# Fitting an antibody to a Paenibacillus N-acetyltransferase

The starting design is an antibody Fv whose heavy and light chains both rest against an N-acetyltransferase from Paenibacillus. All structures and outcomes here are predictions, with no binding measurements behind them.

Target: MLINMTDSHWDHEVRELLEDTFYYDPSEVDKVMDQYRASGSQELYVFEDQEEFIGIIGFTMDEQNQLVITELVIHPRERLKGYGRGIILETIVLKNPSRIITITDEDGADFFRNIGFQITGLPANEEGMEQFRCTYEVEIDAEEE

Starting design: VH: QVQLQESGPGLVKPSETLSLTCTVSGFSITIYQVHWVRQAPGKGLEWLGVIFNGGHTEYNTPFTSRLTISVDTSKNQFSLKLSSVTAADTAVYYCARESDFPLAHWGQGTLVTVSS VL: EIVLTQSPDFQSVTPKEKVTITCRASQSLSLIFHWYQQKPDQSPKLLIKHVKERSSGIPSRFSGSGSGTDFTLTINSLEAEDAATYYCQQQLMWPLTFGQGTKLEIK

Predicted starting complex, target first:
Amino acid sequence: MLINMTDSHWDHEVRELLEDTFYYDPSEVDKVMDQYRASGSQELYVFEDQEEFIGIIGFTMDEQNQLVITELVIHPRERLKGYGRGIILETIVLKNPSRIITITDEDGADFFRNIGFQITGLPANEEGMEQFRCTYEVEIDAEEE
Amino acid sequence: QVQLQESGPGLVKPSETLSLTCTVSGFSITIYQVHWVRQAPGKGLEWLGVIFNGGHTEYNTPFTSRLTISVDTSKNQFSLKLSSVTAADTAVYYCARESDFPLAHWGQGTLVTVSS
Amino acid sequence: EIVLTQSPDFQSVTPKEKVTITCRASQSLSLIFHWYQQKPDQSPKLLIKHVKERSSGIPSRFSGSGSGTDFTLTINSLEAEDAATYYCQQQLMWPLTFGQGTKLEIK
């Protein structure tokens, strides 16, 4: 189940997961968490199952109803269990986007490829690292036509 | 119109390779995932595997050594090969396309009998 | 591997009655849980997706519910055309699995 970070009691686990995975400076993690807490374009959700902390998804929604993933992290002990597909589906149900987009490295691209995203290679970033755009087209429910 | 149709030989000898194709139309085979599912006579549904864009496959555990799923984009076809078949592999074989995960579009199925 | 156990395996039912079919998972699931209907000599048909959303063209007498390990398909006023075998499916984890099926027959 996805729970907005502002409504959850998982602040400690979210901070640790971000710090361990992407950020090594606690003040940078605080800034990132404050950006998600501020109303507006960025949202962060905790994925909880059976009262266990599973992971997080952070994203923005653009004017074309496209969802851009900014964070997607499964807790290390919960990895390789298929929760990545679960988080994506629950995000689709929650936000009803037309498309999901993210930009990531080769390992992230493999993950998104294995759940049905289309992968496009991009020029290396400013640090010379290879990047990939991952795109998932959400299918319109025929009943709503 | 999304359409899938299985084809292949109806009879295969034990120890040989079962080979099927799924011809599709009405959707891009580079975007959507197609699964193979089978059903032994009088039995339930058994998931066999899936192929993703880029060629990655996932197979049901009992089939990992015998099953190959592939795609030919130039022919709009998915293929299934199951080696070393026995009578236990007698079933109706389906291909089915995902729609935001559930298998929303199914072929009509093709019966394959494994018999001497 | 996630095992799905349906109950009952078989039920003979009277038209207009309410029918409940259950599916129990061997571990907790998310919304990637679906119901299929299969009539004799036909391909399976998607009935309920994402636990509770009816697929296109499915009559409102069909509904789904549940969470965690316990899921239910309900037919609120059975019609003769609903005689079929019903399968639950999970797609949370590889391998994807189906329940063993529940056959409904009309008295």
């Amino acid at each position: 189940m996805l729970i907005n970070m502002t409504d959850s009691h998982w602040d400690h686990e979210v901070r640790e997961l971000l710090e361990d995975t992407f950020y090594y400076d606690p003040s940078e993690v605080d800034k990132v968490m404050d950006q998600y807490r501020a109303s507006g374009s960025q949202e962060l959700y905790v994925f909880e199952d059976q009262e266990e902390f599973i992971g997080i998804i952070g994203f923005t929604m653009d004017e074309q109803n496209q969802l851009v993933i900014t964070e997607l992290v499964i807790h290390p002990r919960e990895r390789l269990k298929g929760y990545g597909r679960g988080i994506i589906l629950e995000t689709i149900v929650l936000k009803n986007p037309s498309r999901i987009i993210t930009i990531t490295d080769e390992d992230g691209a493999d993950f998104f490829r294995n759940i049905g995203f289309q992968i496009t290679g991009l020029p290396a970033n400013e640090e010379g690292m290879e990047q990939f755009r991952c795109t998932y087209e959400v299918e319109i429910d025929a009943e709503e036509e | 119109q999304v359409q899938l149709q299985e084809s292949g030989p109806g009879l295969v000898k034990p120890s040989e390779t079962l080979s099927l194709t799924c011809t599709v139309s009405g959707f891009s085979i580079t975007i959507y995932q197609v699964h193979w599912v089978r059903q032994a006579p009088g039995k339930g549904l058994e998931w066999l595997g899936v192929i993703f864009n880029g060629g990655h496959t996932e197979y049901n555990t009992p089939f990992t050594s015998r099953l190959t799923i592939s795609v030919d984009t130039s022919k709009n076809q998915f293929s299934l090969k199951l080696s070393s078949v026995t009578a236990a592999d007698t079933a109706v074989y389906y291909c089915a396309r995902e729609s935001d995960f559930p298998l929303a579009h199914w072929g009509q199925g093709t019966l394959v009998t494994v018999s001497s | 591997e996630i095992v799905l156990t349906q109950s009952p395996d078989f039920q003979s039912v009277t038209p207009k009655e309410k029918v409940t079919i259950t599916c129990r998972a061997s571990q907790s699931l998310s919304l990637i849980f679906h119901w299929y209907q299969q009539k004799p000599d036909q391909s399976p048909k998607l009935l309920i997706k994402h636990v509770k959303e009816r697929s296109s063209g499915i009559p409102s007498r069909f509904s789904g519910s549940g969470s965690g390990t316990d899921f239910t398909l309900t037919i609120n006023s059975l019609e003769a055309e609903d005689a079929a075998t019903y399968y639950c499916q999970q797609q949370l984890m590889w391998p994807l699995t189906f329940g063993q099926g529940t056959k409904l027959e009309i008295k």

Numbering is sequential along each chain. The light chain covers the target helix bearing Arg85, Leu89 and Glu90, while the heavy chain reaches target Asn114 through Gln118 and Glu139. Salt bridges join heavy-chain Arg97 to target Glu139 and heavy-chain Glu98 to target Arg85. Each variant is made from the best design so far, the incumbent.

## The heavy-chain loops

Q: Heavy-chain isoleucine 31 goes to lysine, glutamine 33 to leucine and aspartate 100 to leucine. The originals respectively touch target Gln118, graze Gly116, and hydrogen-bond to Tyr136 and the Glu139 backbone. Does this variant at least match the incumbent?

A: No, it is predicted to fall far short. No reliable binding arrangement emerges, and no single mutation can be blamed.

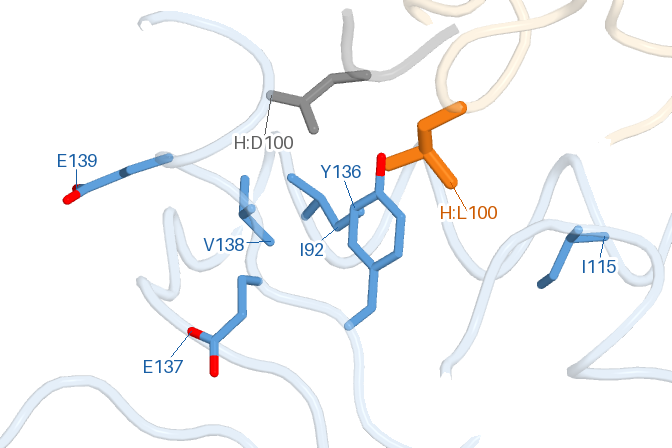
Heavy-chain aspartate 100 (gray) to leucine (orange), with target residues including Tyr136 and Glu139 in blue. Throughout, dashed lines are the polar contacts of just the one model drawn; only those that persist from model to model count as bonds in the text.

Q: How does changing heavy-chain isoleucine 31 to histidine, phenylalanine 52 to tyrosine and serine 99 to tyrosine alter recognition? The first touches target Gln118, the second Asn114 and Ile115, and the third hydrogen-bonds to Glu139.

A: Predicted recognition worsens sharply. The antibody's placement becomes uncertain, so contacts cannot explain the loss.

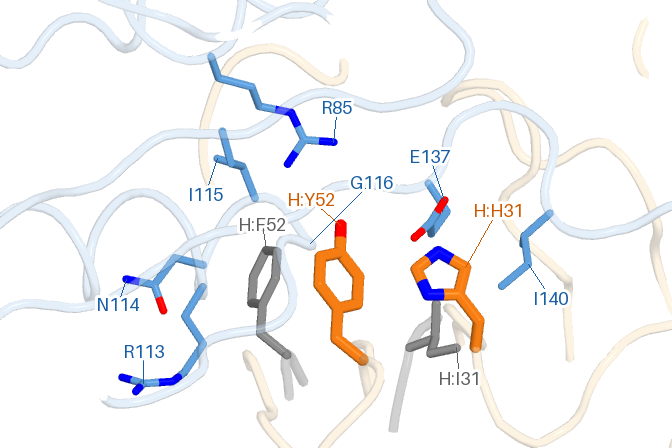
Heavy-chain phenylalanine 52 to tyrosine and isoleucine 31 to histidine, with target Asn114, Ile115 and Glu137.

Q: Heavy-chain Tyr32 lies against target Glu139. True or false: tyrosine 32 to isoleucine should favor binding?

A: False; it is predicted to disfavor binding. Isoleucine makes no lasting contact, probably lacking the ring's reach. New contacts elsewhere, with target Ile88 and Glu90, do not compensate.

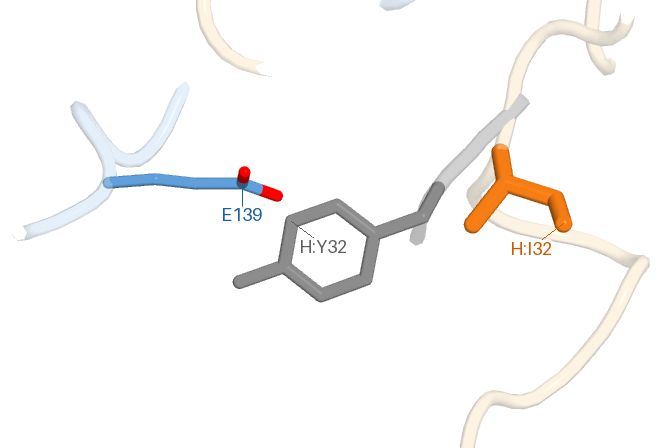
Heavy-chain tyrosine 32 to isoleucine, with target Glu139.

## The rim of the interface

Q: What is the verdict on heavy-chain histidine 56 to leucine, with light-chain leucine 31 to arginine and serine 56 to phenylalanine? The histidine touches target Asn114, the leucine Glu90 and Val93, and the serine Glu143.

A: Unfavorable: weaker predicted binding. All three keep their partners, and phenylalanine adds target Glu144 and Glu145, so the contacts leave the decline unexplained.

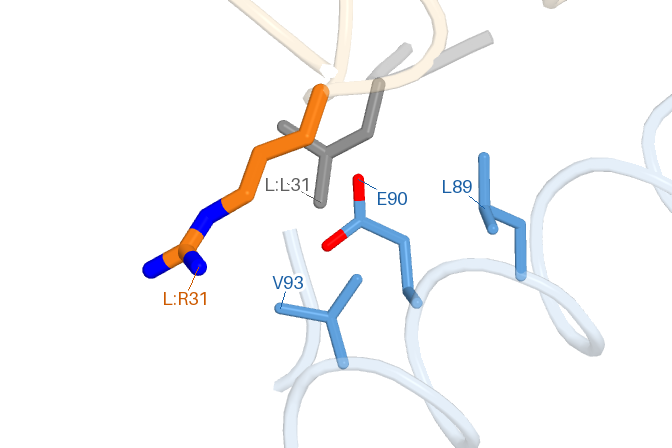
Light-chain leucine 31 to arginine, with target Leu89, Glu90 and Val93.

Q: Heavy-chain isoleucine 31 goes to serine and phenylalanine 52 to aspartate, and light-chain serine 28 to tyrosine. The first touches target Gln118, the second Asn114 and Ile115, and the third Gln50. Is a tighter hold expected?

A: Seemingly not; the modelled grip loosens greatly, leaving no dependable placement. Losing two hydrophobic side chains may contribute, but the mutations' effects cannot be separated.

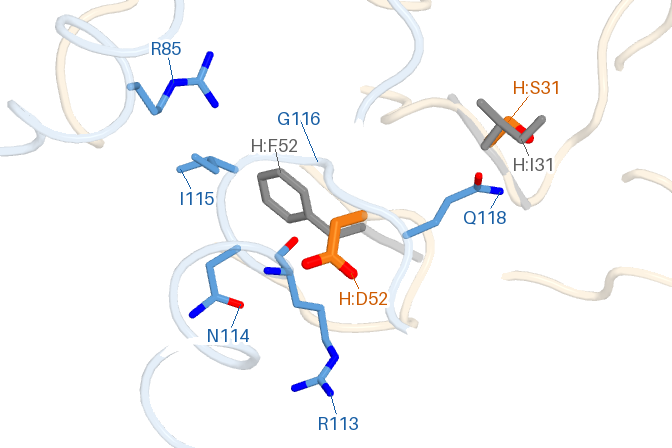
Heavy-chain phenylalanine 52 to aspartate and isoleucine 31 to serine, overlaid on the earlier pose, with target Asn114, Ile115 and Gln118.

Q: Heavy-chain Thr30 only brushes target Gln118. Does threonine 30 to glycine meet the incumbent's standard?

A: Yes, it roughly matches it in prediction. Glycine's backbone hydrogen-bonds to target Gln118, suggesting the side chain is dispensable. Without a clear gain, the starting design stays.

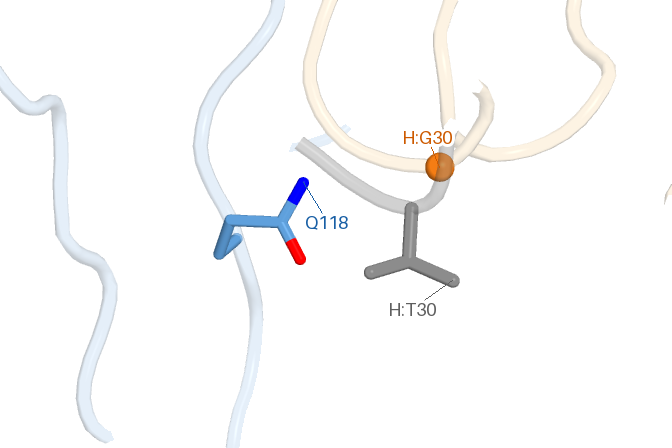
Heavy-chain threonine 30 to glycine, with target Gln118.

## Around target Glu139 and the Leu89 helix

Q: Heavy-chain Asp100 hydrogen-bonds to target Tyr136 and the Glu139 backbone. How does aspartate 100 to leucine alone alter recognition?

A: Computed recognition worsens. Leucine settles against target Leu89, Ile92 and Val138, but its side chain cannot hydrogen-bond. Hydrophobic contact apparently does not repay the lost polar attachment.

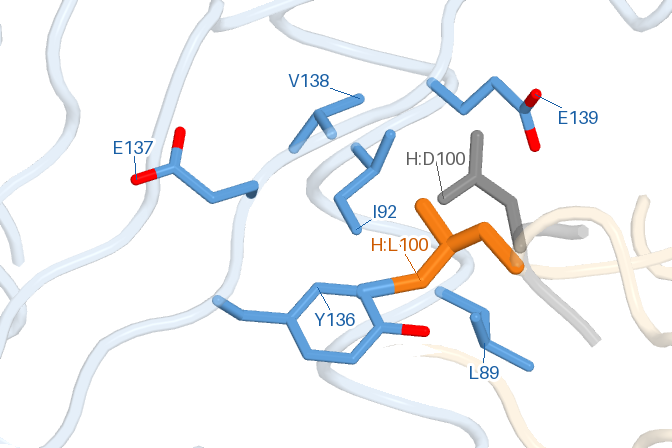
Heavy-chain aspartate 100 to leucine, with target Leu89, Ile92, Val138 and Glu139.

Q: Light-chain Ile32 sits against target Gly86 and Leu89. True or false: isoleucine 32 to phenylalanine should favor binding?

A: False; predicted binding suffers badly, and the antibody has no clear position. A glycine lets neighbors approach a helix closely, so there may be no room for a rigid ring.

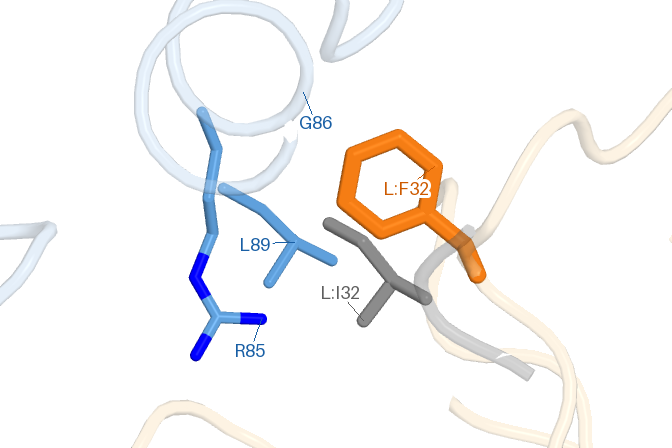
Light-chain isoleucine 32 to phenylalanine, with target Arg85, Gly86 and Leu89.

Q: Heavy-chain Ser99 hydrogen-bonds to target Glu139. What is the verdict on serine 99 to isoleucine?

A: Unfavorable: much weaker predicted binding, with no trustworthy arrangement. Replacing a small polar side chain with a branched hydrocarbon plausibly crowds the loop beside the target's carboxylate.

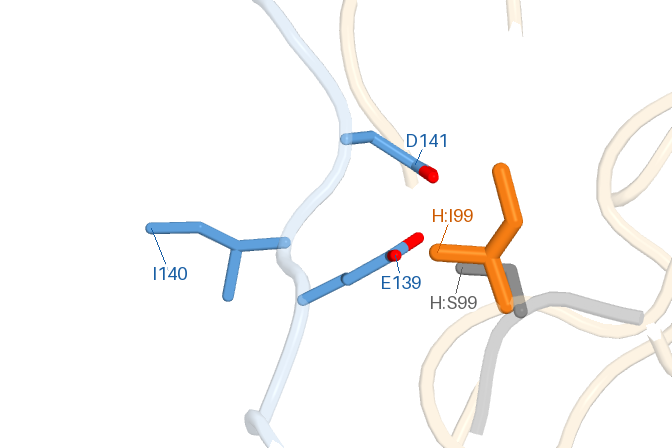
Heavy-chain serine 99 to isoleucine, with target Glu139, Ile140 and Asp141.

Q: Light-chain Ser30 grazes target Glu90. Does serine 30 to lysine tighten the modelled hold?

A: Seemingly not; the predicted grip loosens. Lysine only skims target Met1 and Glu90, while light-chain Ser28 loses target Gln50. The added charge forms no salt bridge, and the longer side chain may disturb the loop.

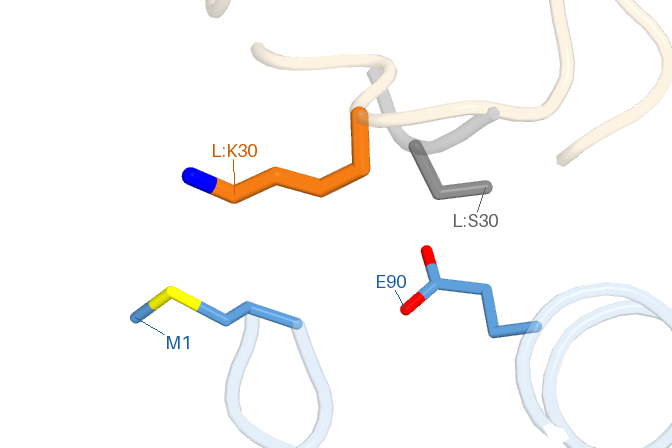
Light-chain serine 30 to lysine, with target Met1 and Glu90 and the old binder overlaid on the new pose.

## The loops facing target Arg85 and Glu139

Q: Light-chain Trp94 leans on target Arg85. Does tryptophan 94 to tyrosine clear the incumbent's bar?

A: Yes, it is predicted to surpass it, and becomes the incumbent. Tyrosine keeps the contact and adds a hydrogen bond to target Arg85, the likely benefit. Elsewhere, heavy-chain Phe101 gains target Ile115 and Tyr136, while losses include heavy-chain Glu98's salt bridge.

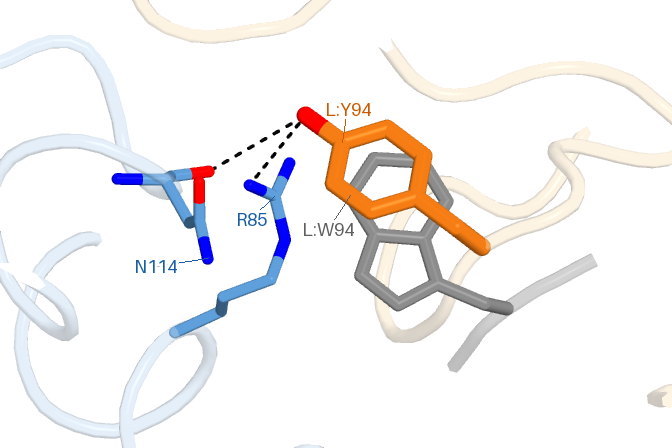
Light-chain tryptophan 94 to tyrosine, with target Arg85 and Asn114.

Q: How does recognition respond to heavy-chain serine 99 to proline, with light-chain serine 30 to arginine and tyrosine 94 to valine? The first now just grazes target Glu139, the second brushes Phe47, Gly86 and Glu90, and the third hydrogen-bonds to Arg85.

A: Predicted recognition worsens greatly, and no convincing complex forms. Proline may distort its loop, and valine lacks tyrosine's ring and hydroxyl, but neither effect is isolated.

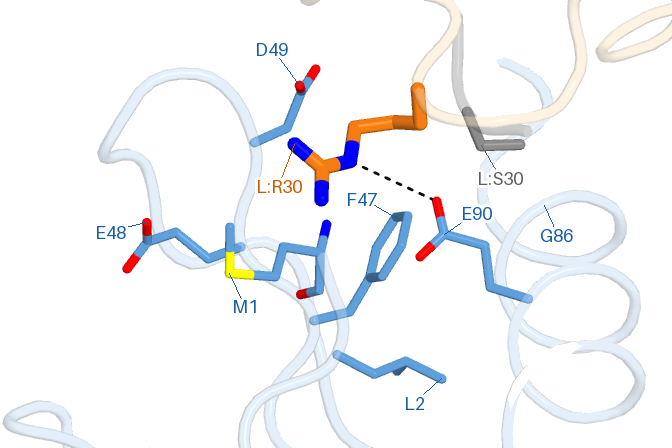
Light-chain serine 30 to arginine, with target Phe47, Gly86 and Glu90.

Q: Heavy-chain Arg97 forms a salt bridge with target Glu139. True or false: arginine 97 to tyrosine should favor binding?

A: False; it strongly disfavors computed binding. Tyrosine finds no stable partner, and light-chain Tyr94 stops packing against target Arg85. The lost charge pair probably helps position the wider interface.

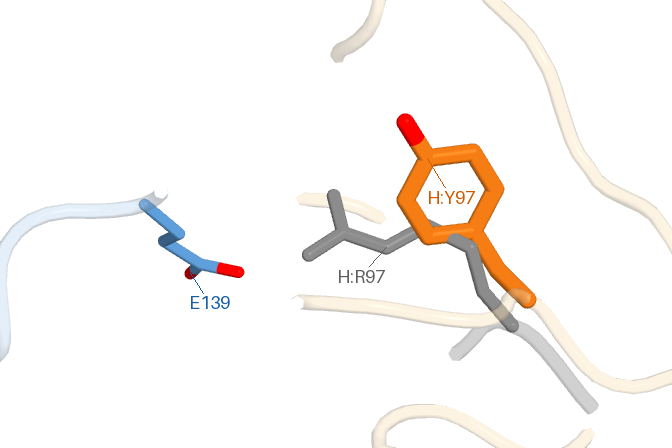
Heavy-chain arginine 97 to tyrosine, with target Glu139.

Q: Heavy-chain Asp100 still hydrogen-bonds to target Tyr136 and the Glu139 backbone. What is the verdict on aspartate 100 to asparagine?

A: Favorable: stronger predicted binding, making this the incumbent. Asparagine keeps the bond to the target's Glu139 backbone but loses that to Tyr136, and heavy-chain Phe101 gains target Ile88. A neutral amide likely eases repulsion from the target glutamate while, unlike leucine, still hydrogen-bonding.

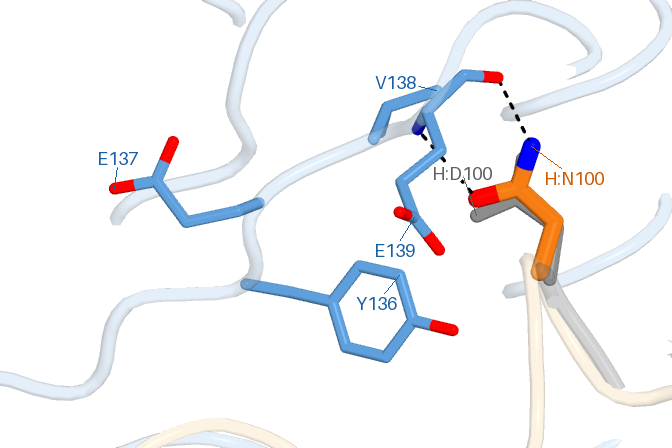
Heavy-chain aspartate 100 to asparagine, with target Tyr136 and Glu139.

## The surface from target Lys81 to Ile115

Q: Heavy-chain phenylalanine 101 goes to aspartate, with light-chain glutamate 53 to tryptophan and methionine 93 to leucine. The phenylalanine touches target Arg85, Ile88, Leu89 and Ile115, the glutamate grazes Val93, and the methionine meets Lys81. Is a tighter hold expected?

A: Seemingly not; the modelled grip stays similar, and the incumbent remains. Aspartate retains only target Leu89, tryptophan has no steady partner, and leucine meets target Gly82 and Tyr83. New heavy-chain contacts along target Asn114 through Gly116 may offset the missing ring.

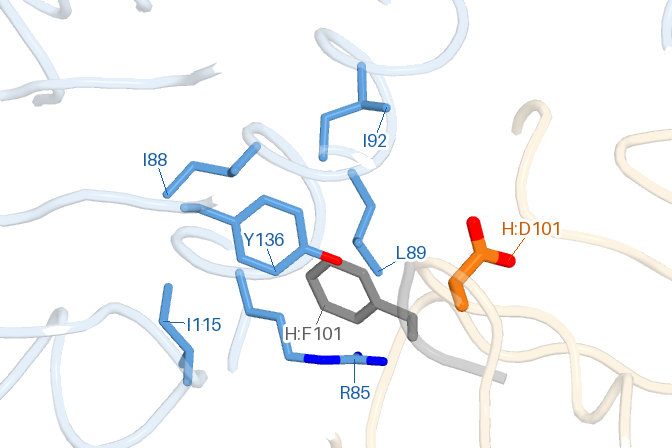
Heavy-chain phenylalanine 101 to aspartate, with target Arg85, Ile88, Leu89 and Ile115.

Q: Heavy-chain glycine 54 goes to aspartate and proline 102 to alanine, and light-chain leucine 92 to isoleucine. Neither heavy-chain residue has a lasting target contact; the leucine touches target Gly82, and its backbone hydrogen-bonds to Arg85. Does this variant at least equal the incumbent?

A: Yes, it is predicted to surpass it, and all three mutations are kept. Aspartate forms a salt bridge with target Arg113, alanine finds no steady contact, and isoleucine keeps target Gly82 without the backbone bond. The new charge pair is a plausible contributor, though it is never tested alone.

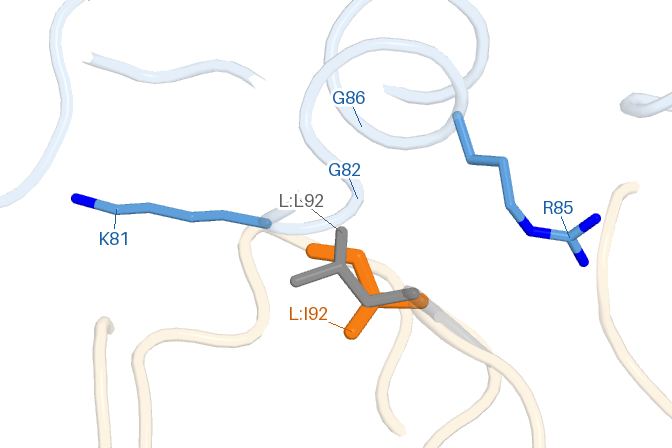
Light-chain leucine 92 to isoleucine, with target Gly82 and Arg85.

## The whole interface

This variant is the overall best, predicted to bind far better than the start. It carries heavy-chain Asp54, Asn100 and Ala102 with light-chain Ile92 and Tyr94.

Final design: VH: QVQLQESGPGLVKPSETLSLTCTVSGFSITIYQVHWVRQAPGKGLEWLGVIFNDGHTEYNTPFTSRLTISVDTSKNQFSLKLSSVTAADTAVYYCARESNFALAHWGQGTLVTVSS VL: EIVLTQSPDFQSVTPKEKVTITCRASQSLSLIFHWYQQKPDQSPKLLIKHVKERSSGIPSRFSGSGSGTDFTLTINSLEAEDAATYYCQQQIMYPLTFGQGTKLEIK

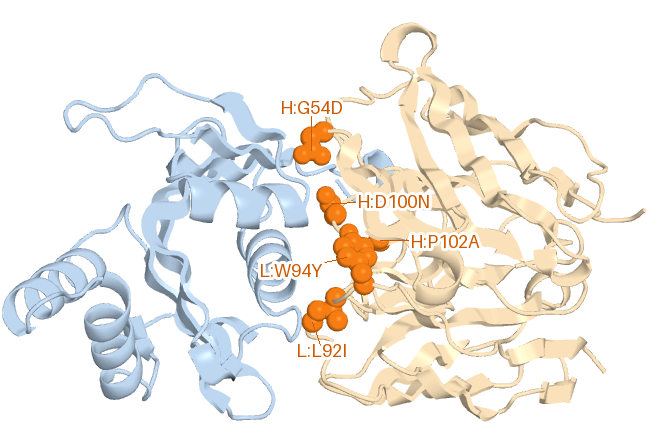
The final complex, with the target pale blue, the binder pale orange and side chains that differ from the start as orange spheres.

Around target Glu139, the predictions favor positively charged heavy-chain Arg97, small polar Ser99 and neutral, hydrogen-bonding Asn100. They also prefer tyrosine to isoleucine at heavy-chain position 32.

At target Arg85 they favor light-chain Tyr94, an aromatic with a hydroxyl, and the final model again shows the salt bridge from heavy-chain Glu98. Aliphatic light-chain Leu31 and Ile32 cover the helix around target Leu89. Heavy-chain Phe101 packs broadly there, yet is replaceable in one combination. Acidic heavy-chain Asp54 appears to suit target Arg113, though it shares the credit with two other mutations.

The predictions argue against hydrophobic replacements for the polar residues facing target Glu139, a bulky ring at light-chain position 32, and lysine at light-chain position 30, where a nearby opposite charge is not enough to make a salt bridge.